User: What surface does this minibinder cover on its target, a bacterial VOC family protein?

Target sequence: MLGGAQPVAFLAITDVERAKAFYGDVLGLRLISDDPFALVFDLAGVSLRLQKLREFLPHSFTSLGWQVDDATAVIVALRARGVEFERYGFIEQDADGLWTAPGGTRVAWFKDPDGNLLSLTQHAAG

Starting binder sequence: SREENIALYQRLEELKELMKNADKEAKVEYMVQAYSTLTRLIERLRNGDDDDEDESEEFREDLKRKAKRLYREILRILRQ

Here is the predicted structure of the unmutated complex.
């Protein structure tokens, strides 16, 4: 039944203006609303609700990711806007922070200001 | 709190078990989680945010040592 329903995605934030700057100005998402409980951004047709909490402990897993056609170009653009990509040391990451999985998929990781882990994925050949 | 620090340690134990049967891509995802979990735990233990400082200091050093050892075990699984 839910396979045809419009989903809503949720993350937590602790500082509204900081989150607006990051998701709006840095990532380029369109702000839909700013209500007492959440900031809402348009995420390619899905509502992204950034819930307003006094404090929270972000999960250690990737909370949100983007599939992109050209990860290197996106990384360059995001770095120019102040984003630092994670470098882990336990995997081979190129100069842009991209790890190439078996099969050719390329992944890079970064965090929002509250420590929510985010990612870019470029799929191999197609 | 002390309970939050123990929970982070337990998460490392869970990640170790998950690593054992994972393919390479999943192993990397679990390792990213282990890295983040250890980093957070070490930062919390160094800052001394626990309410019971006398007992907490000894407990914090022991937990830090255990967590670093466990992380190295997880890393070994990734590199196999």
């Amino acid at each position: 039944m839910l396979g045809g329903a419009q989903p809503v995605a949720f993350l937590a934030i602790t500082d509204v203006e900081r989150a607006k700057a990051f998701y709006g100005d840095v990532l380029g998402l369109r702000l839909i609303s700013d209500d007492p409980f959440a900031l809402v951004f348009d995420l390619a047709g899905v509502s992204l609700r950034l819930q307003k909490l006094r404090e929270f402990l972000p999960h250690s897993f990737t909370s949100l990711g983007w599939q992109v056609d050209d990860a290197t170009a996106v990384i360059v653009a995001l770095r120019a806007r102040g984003v630092e990509f994670e470098r882990y040391g336990f995997i081979e990451q190129d100069a842009d922070g991209l790890w190439t999985a078996p099969g050719g998929t390329r992944v890079a990781w970064f965090k929002d200001p509250d420590g929510n882990l985010l990612s870019l994925t470029q799929h191999a050949a197609g | 709190s002390r309970e939050e620090n123990i929970a982070l340690y337990q998460r490392l134990e869970e990640l170790k078990e998950l690593m054992k049967n994972a393919d390479k891509e999943a192993k990397v995802e679990y390792m990213v989680q282990a890295y983040s979990t250890l980093t957070r735990l070490i930062e919390r233990l160094r800052n001394g945010d626990d309410d019971d400082e006398d007992e907490s200091e000894e407990f914090r050093e022991d937990l830090k040592r255990k967590a670093k050892r466990l992380y190295r075990e997880i890393l070994r699984i990734l590199r196999q």

Advisor: The 80-residue helical binder covers a patch of strands and loops. On the target, Trp99 and Trp109 in the strands join Tyr88, Phe90 and Ile91 in a loop to form a largely aromatic surface. The loop from Leu57 to Phe61 adds both hydrophobic and polar groups. All structures and effects on binding described here come from computation, not experiment.

Each trial alters the template, meaning the best design so far.

User: What does mutating binder leucine 78 to valine do?

Advisor: Predicted affinity decreases. Leu78, in helix 3, rests against the target's Phe90, while valine makes no lasting contact, probably because it is too short. The template keeps leucine.

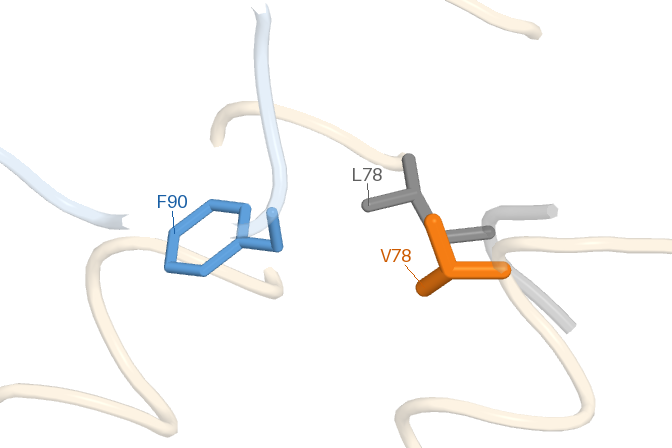
Leucine 78 to valine, with the old side chain in gray, the new one in orange and target Phe90 in blue. These views use one predicted model apiece and draw its polar contacts as dashes; the description keeps to bonds found in a majority of the models.

User: And valine 28 to methionine?

Advisor: The variant is predicted to bind far worse. Val28, in helix 2, nestles against target Ile91, Trp99 and Trp109. With methionine, the binder cannot be placed reliably, so there are no new contacts to inspect. The site may need a compact side chain, and valine stays.

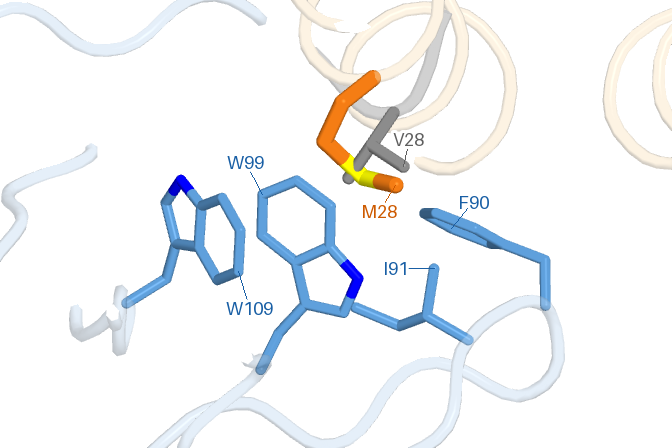
Valine 28 to methionine, with target Phe90, Ile91, Trp99 and Trp109.

User: How does tyrosine 35 to valine fare?

Advisor: It is computed to be unfavorable and is dropped. Both residues touch target Tyr88 and Phe90 from helix 2, so the partners alone do not explain it. Tyrosine's broad ring plausibly covers those aromatic side chains better.

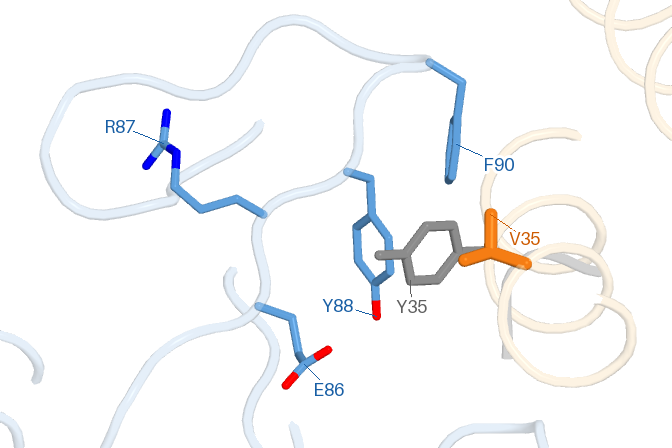
Tyrosine 35 to valine, near target Tyr88 and Phe90.

User: What about lysine 24 to arginine?

Advisor: Predicted affinity is about the same. Either long, positively charged side chain lies against target Pro102 from helix 2, which suggests they do the same job. Lysine remains.

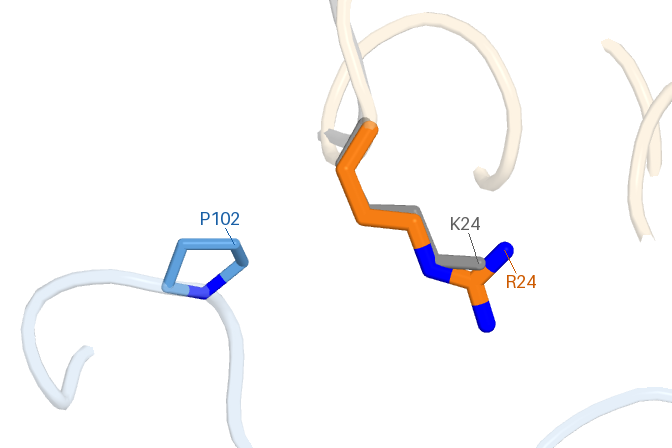
Lysine 24 to arginine, beside target Pro102.

User: Suppose a trial combines valine 28 to tryptophan, glutamine 33 to serine and tyrosine 35 to methionine.

Advisor: Predicted affinity decreases sharply, and the template stands. Binder Val28 and Tyr35 normally meet the aromatic surface, while Gln33 lies against target Ser60 and Phe61. The variant has no dependable modelled placement. A bulky tryptophan could crowd the valine's site, but the mutations' effects cannot be separated.

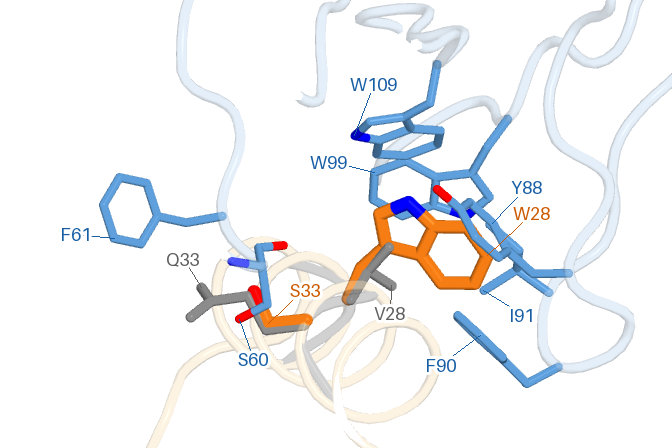
Valine 28 to tryptophan and glutamine 33 to serine, overlaid on the earlier pose, with target residues including Ser60, Phe61, Trp99 and Trp109.

User: What happens with methionine 31 to lysine?

Advisor: This is computed to be highly unfavorable. Met31, in helix 2, presses on target Phe90, and with lysine the binder's position becomes uncertain. Burying a charge at this hydrophobic contact is probably costly, so methionine stays.

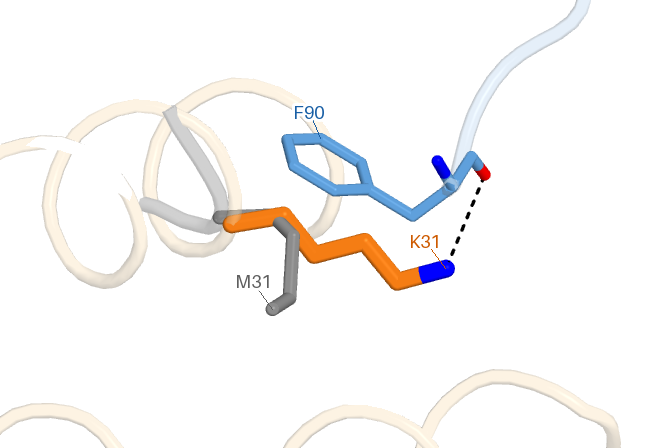
Methionine 31 to lysine, beside target Phe90.

User: And lysine 24 to arginine with valine 28 to leucine and arginine 79 to methionine?

Advisor: That design is predicted to bind much worse and is discarded. In the template, Lys24 meets target Pro102, Val28 sits by the target's tryptophans, and Arg79 in helix 3 only grazes target Gly89 and Phe90. No trustworthy arrangement emerges for the variant. Arginine at 24 is neutral alone, so enlarging Val28 is a likely cause, though Met79 may contribute.

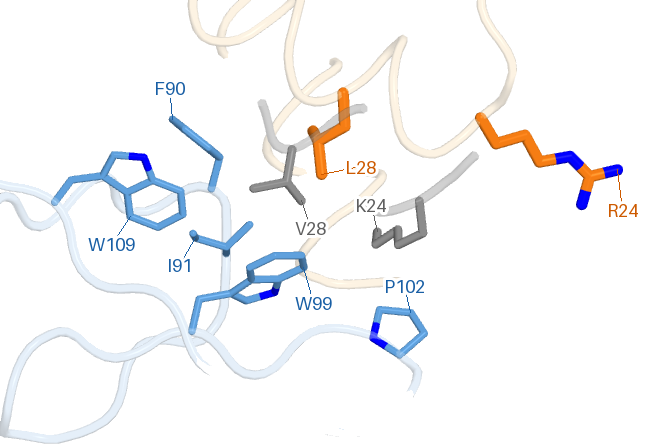
Valine 28 to leucine and lysine 24 to arginine, overlaid on the earlier pose, with target residues including Ile91, Trp99, Pro102 and Trp109.

User: What comes of valine 28 to tyrosine, glutamate 29 to tryptophan and tyrosine 35 to methionine?

Advisor: Predicted affinity decreases, and the binder sits differently. Its Tyr28 leaves the valine's partners and only brushes target Thr105 and His123. Binder Trp29 finds no stable partner, where Glu29 lightly touches target Thr62 and Trp109. Position 35 shifts from target Tyr88 and Phe90 to Ile91 and Trp99. No single mutation can be blamed for this rearrangement, and none is kept.

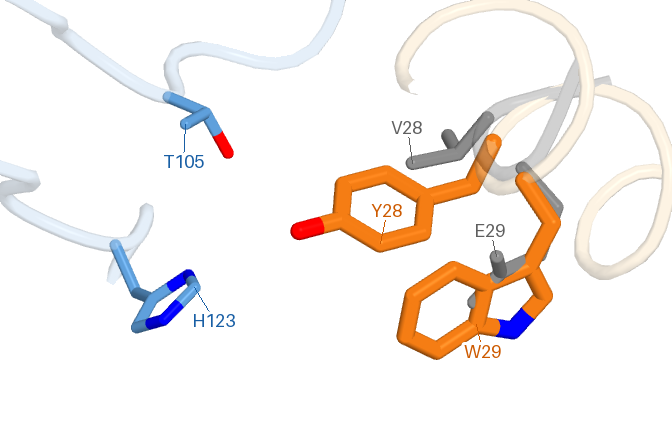
Valine 28 to tyrosine and glutamate 29 to tryptophan, with the old binder overlaid on the new pose near target Thr105 and His123.

User: What does glutamate 29 to phenylalanine do?

Advisor: Predicted affinity increases. Glu29, in helix 2, only skims target Thr62 and Trp109, whereas phenylalanine settles against Trp99 and Trp109. A nonpolar ring likely suits these tryptophans better than a carboxylate does. Phe29 enters the template.

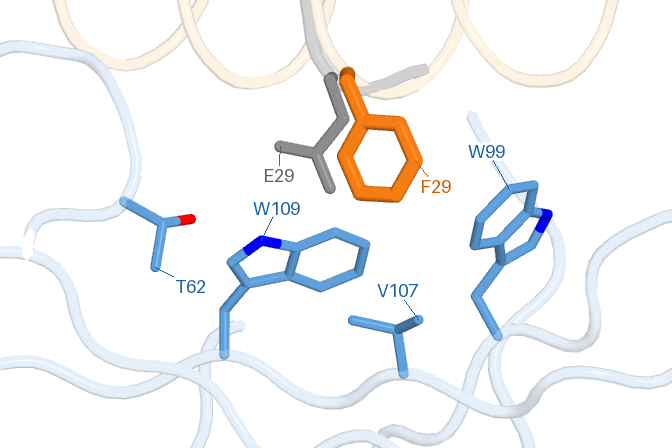
Glutamate 29 to phenylalanine, with target Thr62, Trp99, Val107 and Trp109.

User: How about glutamine 33 to glutamate, tyrosine 35 to histidine and glutamate 53 to alanine?

Advisor: Together they are computed to be unfavorable, so none carries forward. Binder Glu33 still meets target Ser60 and Phe61, and binder His35 still meets Tyr88 and Phe90. Loop position 53 has no lasting contact either way. Binder Thr37 even gains a hydrogen bond to target Ser60, so the contacts do not account for the loss. The smaller, more polar ring at 35 is one possible cause.

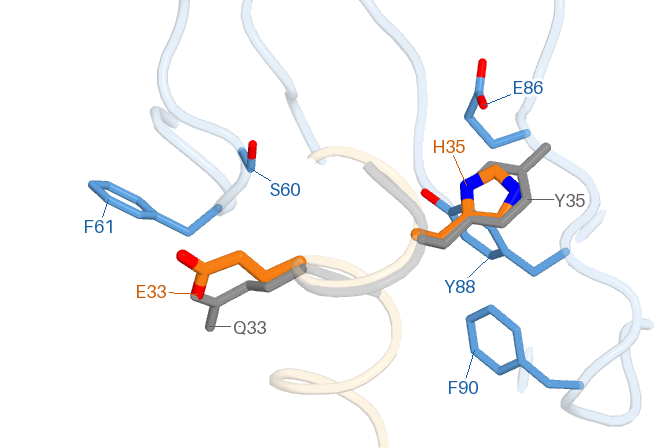
Tyrosine 35 to histidine and glutamine 33 to glutamate, near target Ser60, Phe61, Tyr88 and Phe90.

User: And leucine 8 to phenylalanine, tyrosine 71 to isoleucine and leucine 75 to valine?

Advisor: This variant is predicted to bind worse. In helix 1, Phe8 makes fuller contact with target Leu57 than leucine does. In helix 3, however, the light touches of Tyr71 and Leu75 on target Phe90 disappear. Those losses, or altered packing between the binder's helices, may outweigh the gain. The template is unchanged.

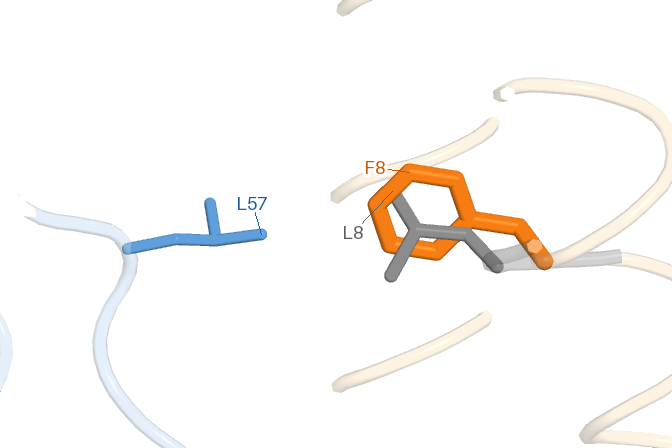
Leucine 8 to phenylalanine, beside target Leu57.

User: What is the effect of aspartate 51 to glutamate?

Advisor: Predicted affinity hardly moves. Neither residue in this binder loop engages the target steadily, and the charge is conserved. Aspartate stays.

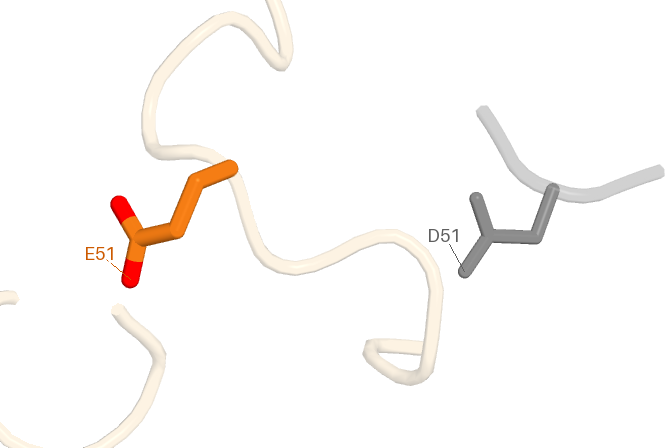
Aspartate 51 to glutamate, with the old binder overlaid on the new pose and no target residue close enough to draw.

User: What about phenylalanine 29 to tyrosine, methionine 31 to tyrosine and tyrosine 35 to leucine?

Advisor: There is a large decrease in predicted affinity, and all are dropped. The template's Phe29 covers target Trp99 and Trp109, its Met31 meets Phe90, and its Tyr35 meets Tyr88 and Phe90. Where the variant sits is unclear. Reshaping so much of the hydrophobic face may spoil the fit, but this trial does not single out a cause.

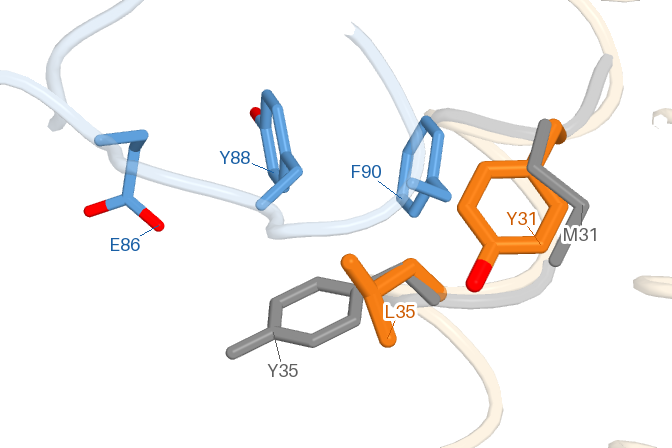
Tyrosine 35 to leucine and methionine 31 to tyrosine, overlaid on the earlier pose, with target Glu86, Tyr88 and Phe90.

User: How do phenylalanine 29 to methionine, glutamine 33 to glutamate and arginine 40 to glutamine fare?

Advisor: The design is predicted to bind about as well as the template, which stays. Binder Met29 retains target Trp109 but loses Trp99, while binder Glu33 keeps glutamine's partners. In helix 2, Gln40 preserves arginine's contact with target Leu57 and its hydrogen bond to the Pro58 backbone, though not its packing against that proline. Binder Thr37 gains hydrogen bonding to target Ser60. Gains and losses may be cancelling.

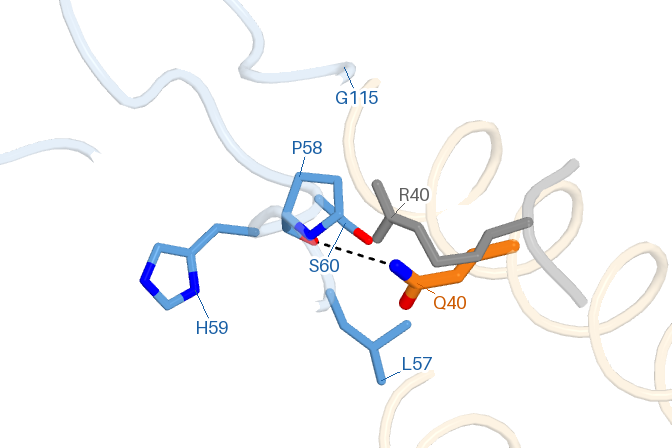
Arginine 40 to glutamine, with target Leu57, Pro58, His59, Ser60 and Gly115.

User: And serine 36 to asparagine?

Advisor: The mutation is computed to be favorable. Ser36, in helix 2, simply rests against target Ser60. Asparagine keeps that contact and adds hydrogen bonds to the target's Ser60 backbone and Lys111. Its longer amide side chain can both donate and accept hydrogen bonds, and apparently reaches partners that serine cannot. Asn36 joins Phe29 in the template.

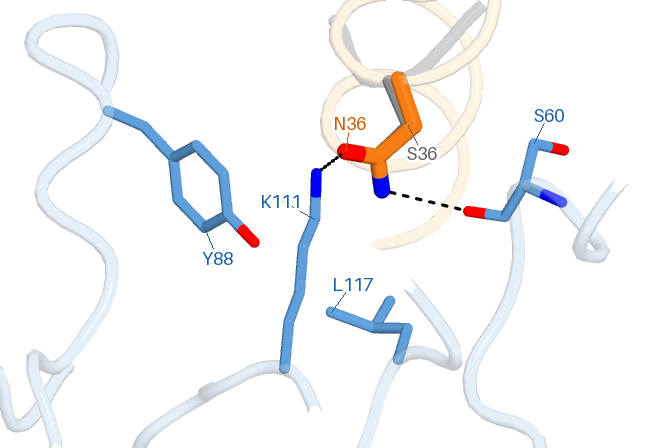
Serine 36 to asparagine, with target Ser60, Tyr88, Lys111 and Leu117.

User: What happens with glutamate 3 to alanine, glutamine 33 to glutamate and arginine 40 to glutamine?

Advisor: This design is predicted to bind better and becomes the template. Position 3, in helix 1, has no persistent target contact before or after. Binder Glu33 stays against target Ser60 and Phe61. Binder Gln40 again gives up packing on target Pro58 while keeping the backbone hydrogen bond and the Leu57 contact.

The gains appear elsewhere: binder Leu8 settles onto target Leu57, and binder Thr37 forms hydrogen bonds with target Ser60, including through backbone. The mutations at 33 and 40 may help seat the binder against this loop, a benefit that Met29 could have masked earlier. However, Ala3 and Asn36 also differ from that trial, so the credit is uncertain.

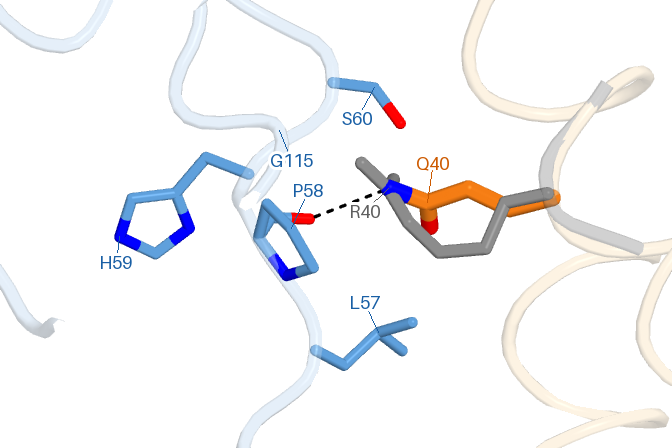
Arginine 40 to glutamine, beside target Leu57 through Ser60 and Gly115.

User: What does aspartate 49 to glycine do?

Advisor: It is computed to be roughly neutral. This binder loop position has no steady partner on the target with either residue, which probably explains why removing the side chain matters little. Asp49 is retained.

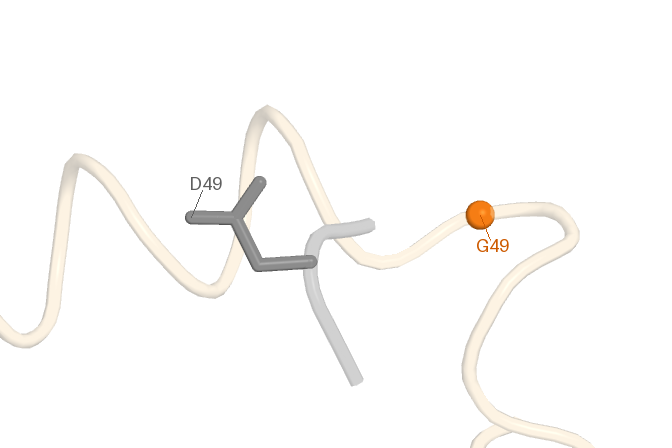
Aspartate 49 to glycine, with the old binder overlaid on the new pose and no target residue within drawing range.

User: And tyrosine 30 to lysine?

Advisor: Predicted binding is essentially unchanged, and tyrosine stays. Although position 30 lies between the binder's Phe29 and Met31, neither residue there holds a target contact. Successive side chains on a helix point in different directions, so this one presumably faces away.

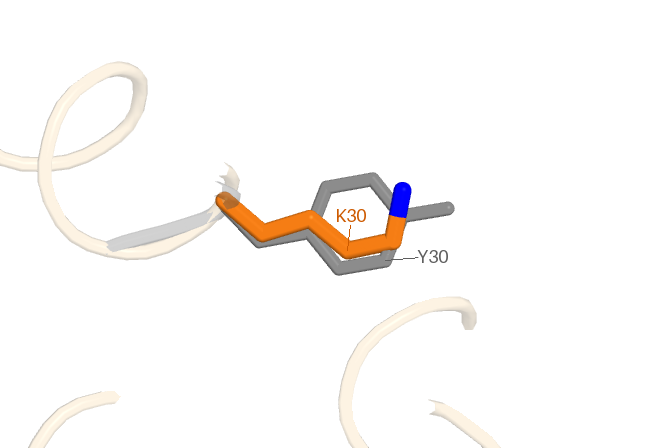
Tyrosine 30 to lysine, with no target residue near enough to show.

User: How about asparagine 21 to threonine, alanine 26 to glutamate and aspartate 51 to glutamate?

Advisor: Predicted affinity stays about level. These positions lie in the binder's helix 1, helix 2 and a loop, respectively, and none engages the target consistently before or after. The mutations are not kept.

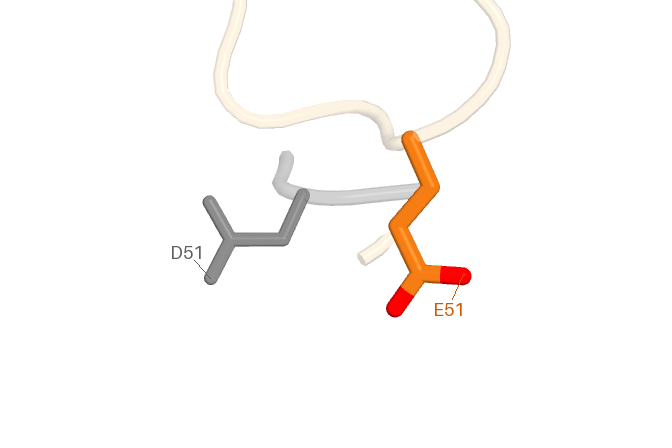
Aspartate 51 to glutamate, with no target residue close enough to appear.

User: Which design is best overall?

Advisor: It is the template carrying glutamate 3 to alanine, glutamate 29 to phenylalanine, glutamine 33 to glutamate, serine 36 to asparagine and arginine 40 to glutamine. It is predicted to bind far better than the starting design, and its interface is modelled with confidence.

Final binder sequence: SRAENIALYQRLEELKELMKNADKEAKVFYMVEAYNTLTQLIERLRNGDDDDEDESEEFREDLKRKAKRLYREILRILRQ

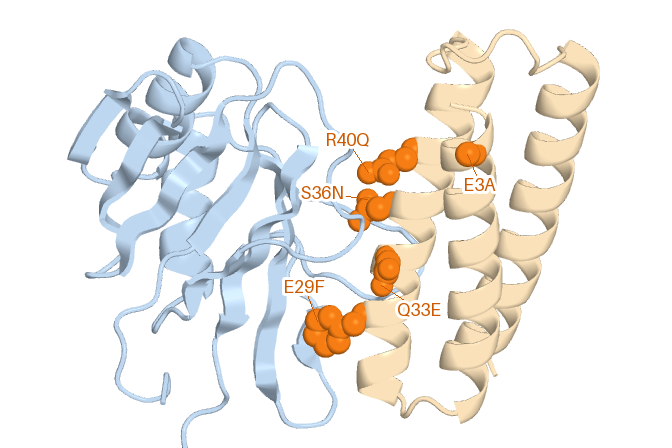
The whole final complex, with the target in pale blue, the binder in pale orange and side chains that differ from the start as orange spheres.

User: What does this target want from a binder?

Advisor: The predictions favor a helix that offers hydrophobic side chains to the aromatic surface and hydrogen-bonding groups to the loop around target Ser60.

On the hydrophobic side, they favor a compact valine at binder position 28, against target Ile91 and Trp99, and phenylalanine at 29, across Trp99 and Trp109. The binder's Met31, Val32 and Tyr35 gather around target Phe90, supported by Leu78 from helix 3, although Val32 itself is never varied.

On the polar side, they favor asparagine at binder position 36, bridging the target's Ser60 backbone and Lys111. Binder Glu33, Thr37 and Gln40 line the same loop, with binder Leu8 against target Leu57, but their individual contributions are unresolved.

The predictions argue against enlarging binder Val28, putting lysine at 31, or shrinking Tyr35 or Leu78. Mutations confined to positions without target contacts, such as 30, 49 and 51, leave predicted affinity much as it is.